# Design review of a minibinder against UPF0125 protein DRR06_08270

The target was UPF0125 protein DRR06_08270 from Pseudomonadota.

Target sequence: MNDTPESNADHKISIEVAYALPDQQKIIQLDVPPGTTAREAVRLSRIVDSFPDIDIDNATMGVFSQVLGSKGLPGPDEYRLLARDRVEIYRPLLVDPKEVRKQRAAKARQARAEKKQGGTT

Starting binder sequence: QNEYERAREEMYRLVIRFAEKRGIKASDVIIDGFPFQGDQSIANFEFKSGEKFFMTKELLEKEIAAQ

A model of the two together, with the target as the first chain:
């Protein structure tokens, strides 16, 4: 050890928060206190400023392509980040009929005259 | 051999093609993973240069076609 006692008061770890859509990606690098959880880091990143549809409280999240809260991993409120971790925010599954209708309505603004627009039922 | 493994192989090929279009050799691509979440396919990867990516399959295909 070439240092005196490790300081823990000003120590921060560098982590990333990532989100992806079919037409864009965003990766935000930030420094957080040790002990910051995955969900806390997502809030601190302010990624919802770019993607307001992210429901931070309920979104599925991962680290190193592993879903938090599955396969014995802690959930997003319990997983404490390590330096160079990337918190990955995944889109929700769109199998709910109400969500399909909402997405179809948004697409209908672009499609005007086609009777055979996909999903016409 | 299952549908998941085929999807991972397809994603790997897209990542390598994307890298090659940018002049990056396959050996300089570091794959962190391919999270599979329902019908979403995402590539989590970086180049040895430190450039980092979190791209959907659709975004990879779009970027490859644009180059």
């Amino acid at each position: 050890m070439n240092d005196t006692p490790e300081s823990n008061a000003d120590h921060k770890i560098s982590i990333e928060v990532a989100y992806a859509l079919p037409d864009q990606q965003k990766i935000i690098q930030l420094d957080v206190p040790p002990g910051t959880t995955a969900r806390e880091a997502v809030r601190l990143s302010r990624i919802v400023d770019s993607f307001p549809d992210i429901d931070i409280d309920n979104a599925t999240m991962g680290v190193f392509s592993q879903v938090l809260g599955s396969k014995g991993l802690p959930g997003p409120d319990e997983y404490r980040l390590l330096a160079r971790d990337r918190v990955e925010i995944y889109r929700p599954l769109l199998v709910d009929p109400k969500e399909v209708r909402k997405q179809r309505a948004a697409k209908a603004r672009q499609a005007r005259a086609e009777k055979k627009q996909g999903g016409t039922t | 051999q299952n549908e998941y493994e085929r999807a991972r192989e397809e994603m790997y090929r897209l990542v390598i093609r994307f890298a090659e279009k940018r002049g990056i050799k396959a050996s300089d691509v570091i794959i962190d993973g391919f999270p599979f979440q329902g019908d979403q396919s995402i590539a989590n990867f970086e180049f040895k240069s430190g450039e980092k990516f979190f791209m959907t399959k659709e975004l990879l295909e779009k970027e490859i076609a644009a180059q």

Every structure and binding outcome described here was computed, not measured.

## F34->D, E58->R and L59->M

The first mutant combined F34->D in the binder's first strand with E58->R and L59->M in its second helix. F34 had grazed target S65, E58 had rested on target P22, and L59 had hydrogen-bonded to P22, backbone to backbone, while lying against target D23, Q24 and Q25.

Against the starting baseline, the trio likely lost heavily on binding. No reliable pose emerged, and the damage could not be assigned to any one change.

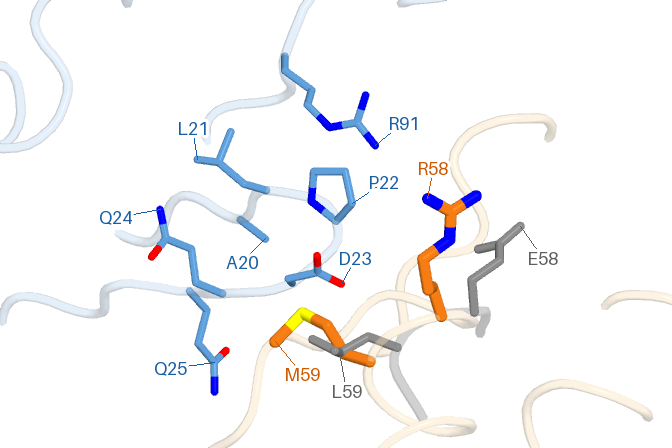
L59->M and E58->R near target P22 to Q25, with old side chains gray, new ones orange and target residues blue. Dashes in these pictures mark polar contacts in a single prediction; the description keeps to bonds found in a majority of the models.

## E58->R

Alone, E58->R reversed the charge of the side chain touching target P22. According to the structural model, it decreased binding. R58 still met P22, but binder Q40 lost its hydrogen bond to the target R91 backbone, and binder F36 replaced Q37 against target Y90. The local contacts did not explain the loss.

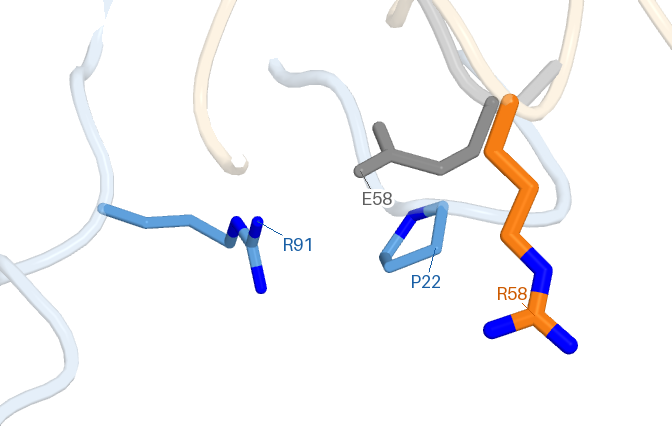
E58->R beside target P22 and R91.

## M55->Y

M55->Y put a ring on the binder's third strand, where methionine had only brushed target A20 and Q25. When it came to this mutant, predicted binding got worse. Y55 settled against Q25, while binder F54 lost its backbone hydrogen bond to that residue, suggesting that the bulkier side chain disturbed the strand's alignment.

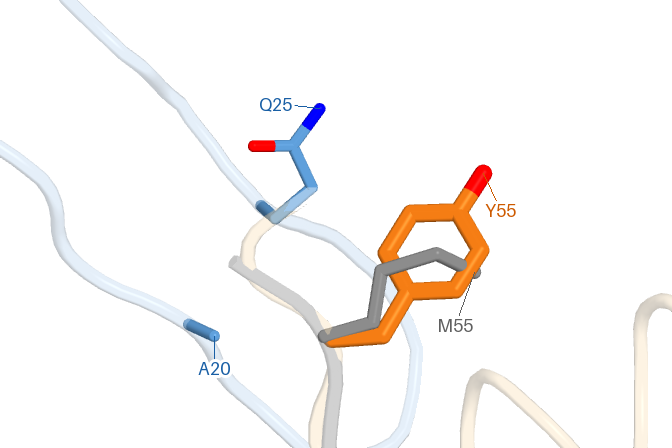
M55->Y beside target A20 and Q25.

## F54->N

F54->N made a third-strand residue smaller and polar. Besides its backbone bond to target Q25, F54 had nestled among target A18, Y19, A20, I27, E88 and Y90. Compared with the baseline, the mutant's modelled binding was judged far worse. It could not be placed with confidence, probably because asparagine could not cover this largely nonpolar patch.

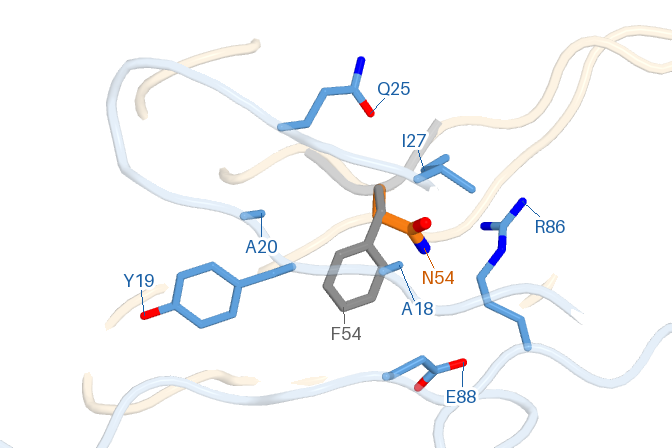
F54->N, overlaid on the earlier pose, among target A18, Y19, A20, I27 and E88.

## F53->V

F53->V altered the neighbouring binder residue, which had made a backbone hydrogen bond with target R86. Once valine was introduced, the predicted interaction weakened, and the pose became uncertain. A backbone bond needs no particular side chain, so the ring may have helped hold the binder's own strand in place.

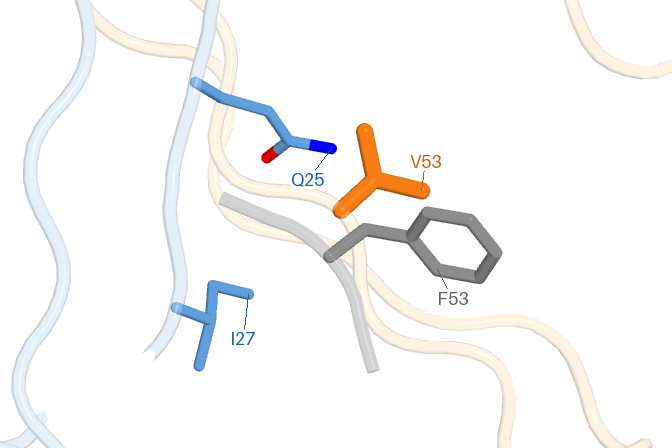
F53->V near target Q25 and I27.

## P35->G

P35->G removed a first-strand proline that had leaned on target S65 and Y90. Against the baseline, it likely lost on binding. The model found no dependable placement, plausibly because glycine added flexibility and offered no side chain to Y90.

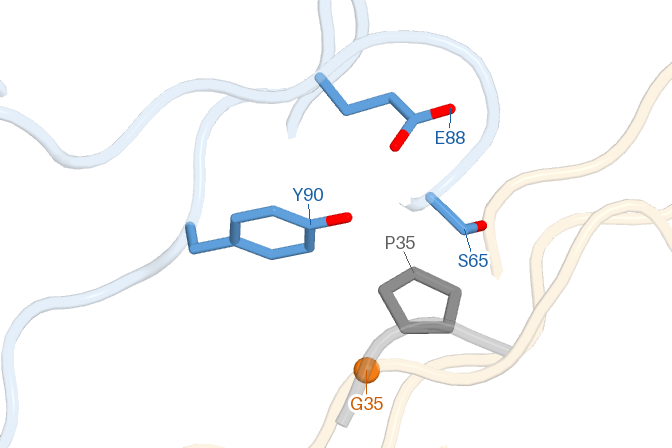
P35->G near target S65, E88 and Y90.

## F54->Y

F54->Y added a hydroxyl to the binder ring seated around target A18, A20 and I27. In the structural model, this decreased binding. Y54 kept the backbone bond and most of the packing but no longer touched target Y90. The site appeared to accept a ring while accommodating its polar tip poorly.

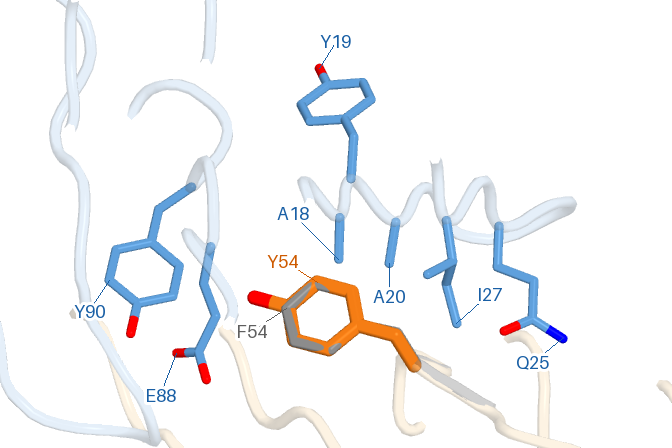
F54->Y, with the old binder overlaid on the new pose, among target A18, A20, I27, E88 and Y90.

## F34->W, Q37->M and F53->I

F34->W, Q37->M and F53->I replaced residues that had, respectively, skimmed target S65, rested on target Y90 and made a backbone bond with target R86. With this combination, predicted binding got much worse, and no trustworthy pose remained. Isoleucine may have repeated valine's problem at binder position 53, but its effect was not isolated.

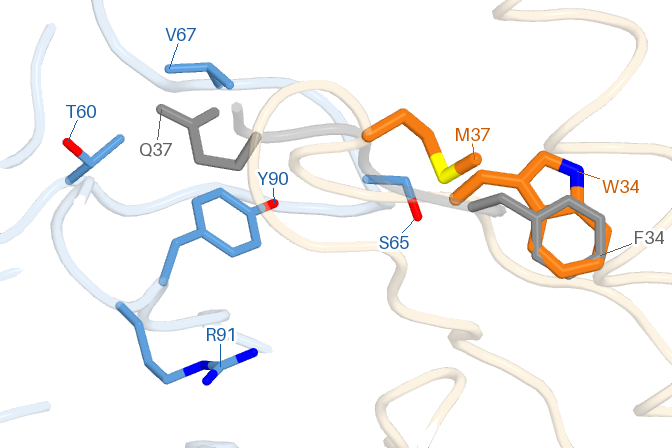
Q37->M and F34->W, overlaid on the earlier pose, near target T60, S65, V67 and Y90.

## P35->L

P35->L placed a larger aliphatic side chain where proline had met target S65 and Y90. Set against the baseline, its computed binding was judged better, and it became the new baseline.

L35 lay against Y90, and binder F34 gained a backbone hydrogen bond to S65, although binder Q37 slipped off Y90. Leucine probably preserved nonpolar contact while freeing the strand from proline's restricted geometry. Given the glycine result, freedom alone seemed insufficient.

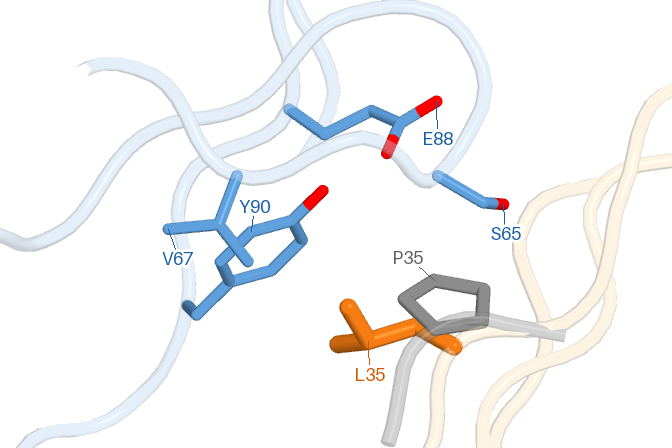
P35->L near target S65, V67, E88 and Y90.

## L35->M, T56->A and L59->E

This mutant carried L35->M, T56->A and L59->E. L35 had touched target Y90, and L59 the target stretch from P22 to Q25. T56, in the third strand, had covered target A20, L21 and P22 and hydrogen-bonded to the L21 backbone.

Once these changes were introduced, the modelled interaction weakened sharply. M35 still reached Y90, but A56 hardly met the target, E59 lost Q25, and binder F34 lost its bond to target S65. Removing threonine's hydroxyl and packing was a plausible contributor, though not separable from the rest.

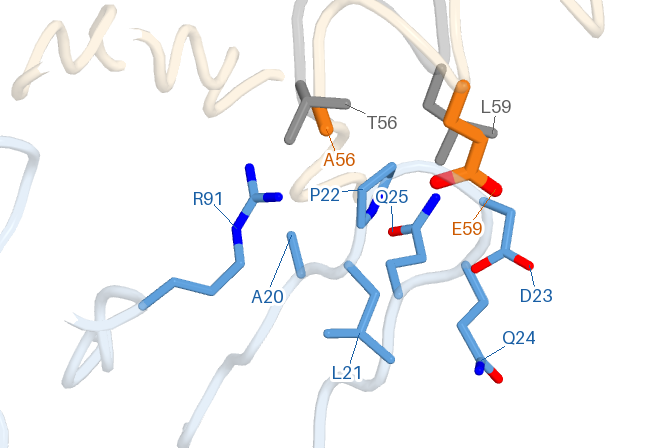
L59->E and T56->A along target A20 to Q25.

## F54->G

F54->G removed the binder side chain that had spanned target A18 to A20, I27, E88 and Y90. Against the baseline, it likely lost by a wide margin. As with asparagine, no convincing pose was found, supporting the idea that the ring anchored the interface.

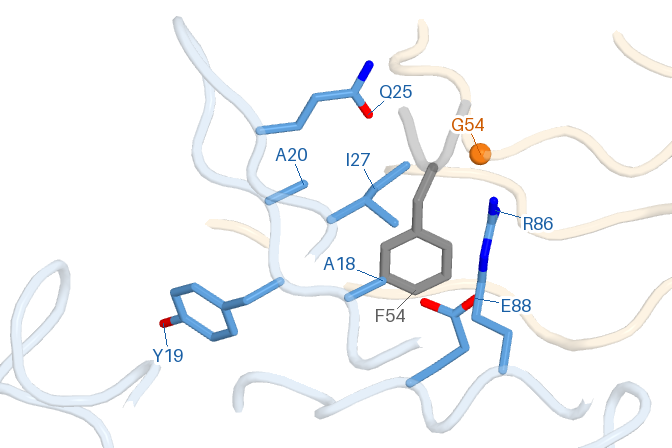
F54->G among target A18, Y19, A20, I27 and E88.

## E58->I

E58->I exchanged the glutamate on target P22 for a branched hydrophobe. According to the model, it greatly decreased binding. I58 retained the P22 contact, while binder F34 lost its backbone bond to target S65. Since arginine had also fared poorly, glutamate's charge or its fit in the helix may have mattered, though the contacts left this unresolved.

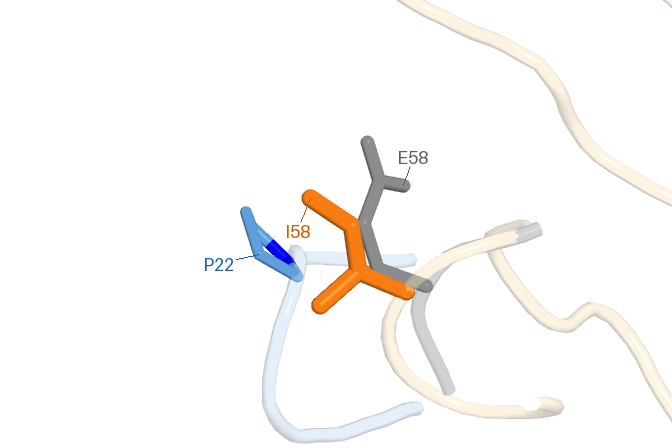
E58->I beside target P22.

## D32->Y, Q37->R and N44->T

D32->Y and Q37->R in the first strand accompanied N44->T in the second. D32 had made only glancing contact with target F64, as had Q37 with target T60, V67 and Y90. N44 had hydrogen-bonded to target R86 and E88. For this mutant, predicted binding got better, and all three changes entered the baseline.

Y32 pressed against F64. R37 lay along target T60, Y90 and L93 and hydrogen-bonded to the target R91 backbone, while T44 touched F64 and bonded to target S65 and E88. Fuller coverage of nonpolar surface probably helped, but no change could be credited alone.

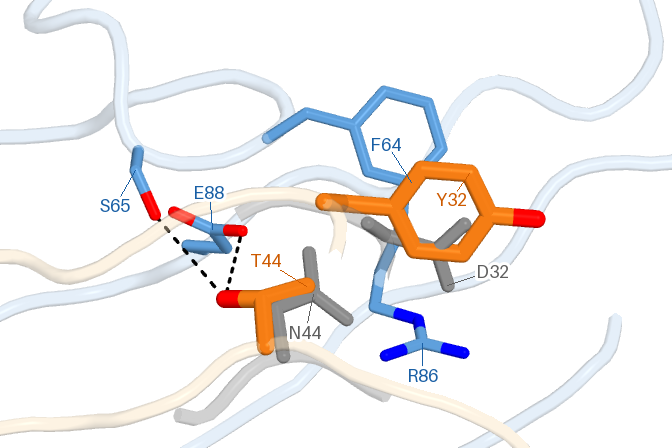
N44->T and D32->Y near target F64, S65, R86 and E88.

## L35->R, T44->L and K52->R

L35->R, T44->L and K52->R each altered a different binder strand. L35 had contacted target Y90, T44 had engaged target F64, S65 and E88, and K52 had formed a salt bridge with target E16 while touching target R86.

Measured against the baseline only in the model, binding was judged far worse. The pose was unreliable. Putting charge at a nonpolar contact and removing a bonding hydroxyl were both possible causes.

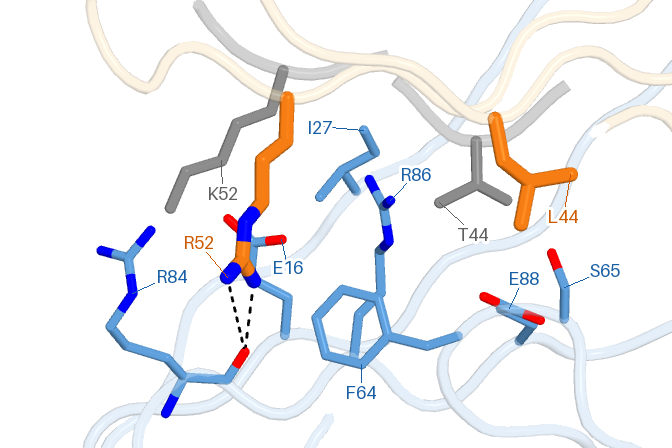
K52->R and T44->L near target E16, F64, S65, R86 and E88.

## Y32->E

Y32->E replaced the binder ring on target F64 with an acid. Once it was introduced, the computed interaction weakened. E32 formed a salt bridge with target R86, but neither it nor binder T44 covered F64. Hydrogen bonds from binder G33 to target S65 and binder Q40 to target R91 also disappeared. Aromatic packing seemed worth more here than a charge pair.

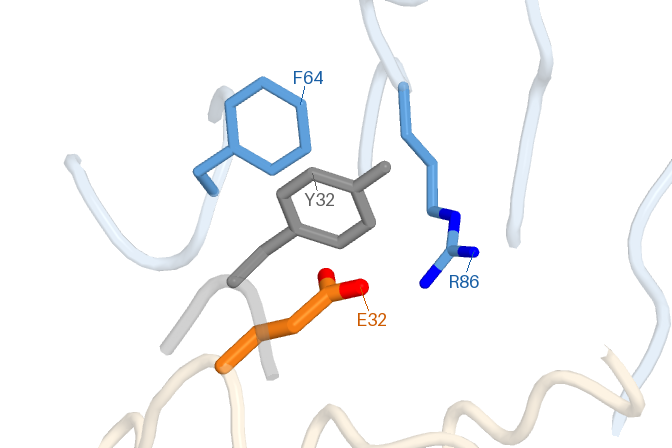
Y32->E beside target F64 and R86.

## L35->Q

L35->Q offered target Y90 a polar amide in place of leucine. Against the baseline, it likely lost badly on binding. Q35 still touched Y90, but binder Q40 lost its bond to the target R91 backbone. The aromatic surface presumably preferred a hydrocarbon partner, although the contacts hardly accounted for so large a drop.

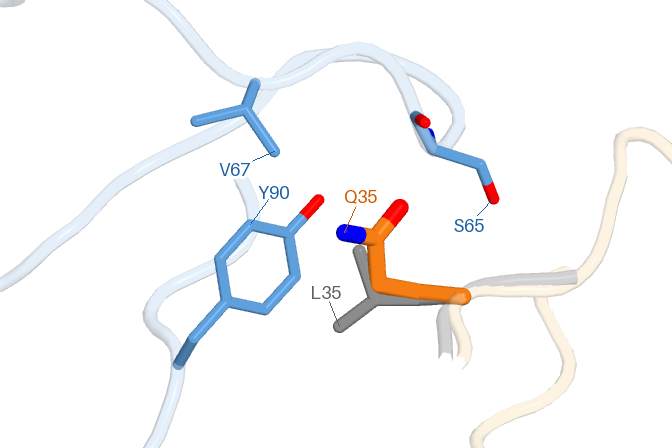
L35->Q near target S65, V67 and Y90.

## T44->Y

T44->Y enlarged the binder residue lying among target F64, S65 and E88. The structural model indicated a steep decrease in binding. Y44 hydrogen-bonded to target E16 and lay on target R86 and E88. Backbone bonds from binder G33 to S65 and binder F53 to R86 were lost, and binder K52 ended up near the like-charged R86. The ring was probably too bulky for this spot.

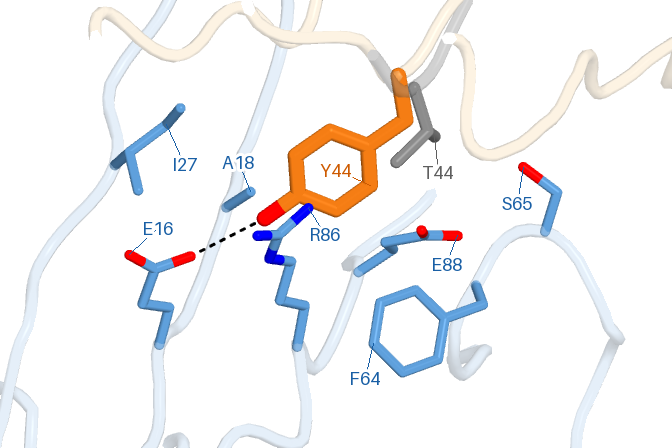
T44->Y among target E16, F64, S65, R86 and E88.

## E46->D

E46->D shortened a second-strand acid that had made no consistent contact with the target. When it came to this change, predicted binding got better, and the mutant became the baseline. D46 formed a salt bridge with target R86, and binder T44 shifted from target F64 onto R86. The shorter side chain likely positioned its charge better and, unlike binder E32, paired with R86 without sacrificing the ring on F64.

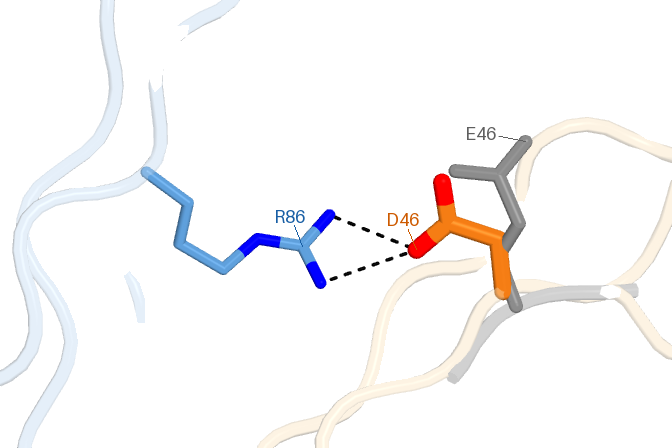
E46->D beside target R86.

## T44->V, K52->Q and F54->M

T44->V removed the hydroxyl bonded to target E88, K52->Q neutralized the partner of target E16, and F54->M replaced the ring over target A18 to A20. Compared with the baseline, predicted binding was judged far worse. No credible pose resulted. The earlier mutants at binder position 54 made the missing ring a suspect, but either other change could have contributed.

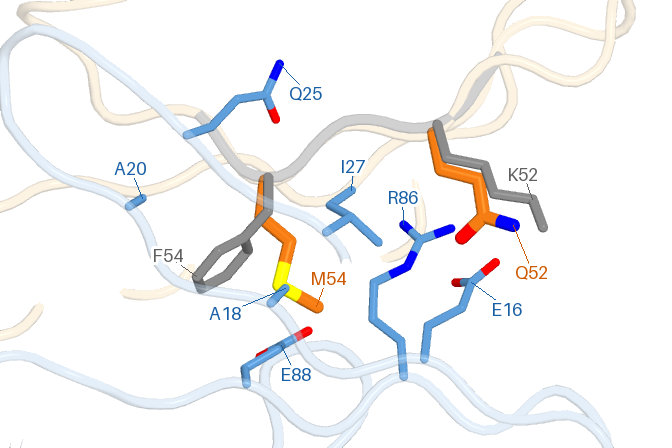
F54->M and K52->Q, overlaid on the earlier pose, near target E16, A18, A20 and I27.

## The design with D32->Y, P35->L, Q37->R, N44->T and E46->D

The best design carried these five changes. It was predicted to bind far better than the start, with a confidently modelled interface.

Final binder sequence: QNEYERAREEMYRLVIRFAEKRGIKASDVIIYGFLFRGDQSIATFDFKSGEKFFMTKELLEKEIAAQ

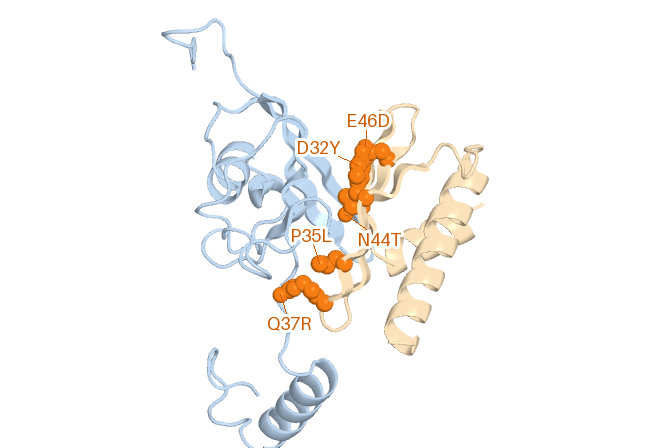
The final complex, with the target pale blue, the binder pale orange and side chains differing from the start as orange spheres.

## What the target wanted

The predictions favored phenylalanine at binder position 54, over the target patch around A18, A20 and I27, where even tyrosine fell short. They also favored nonpolar leucine at 35 against target Y90, an aromatic ring at 32 on target F64, and a short acid at 46 facing target R86. A long arginine at 37 and a small, hydrogen-bonding threonine at 44 belonged to the best design, though they arrived in a combined change.

Binder Q40 on target R91, K52 on target E16, and T56 and L59 around target P22 also carried the interface, alongside backbone bonds to target S65 and Q25. None of those four binder residues was varied alone.

The predictions argued against shrinking binder position 54, placing glycine or a polar residue at 35, adding a bulky ring at 44 or 55, and the replacements tried for F53 and E58. A new side-chain contact tended not to pay when backbone hydrogen bonds were lost with it.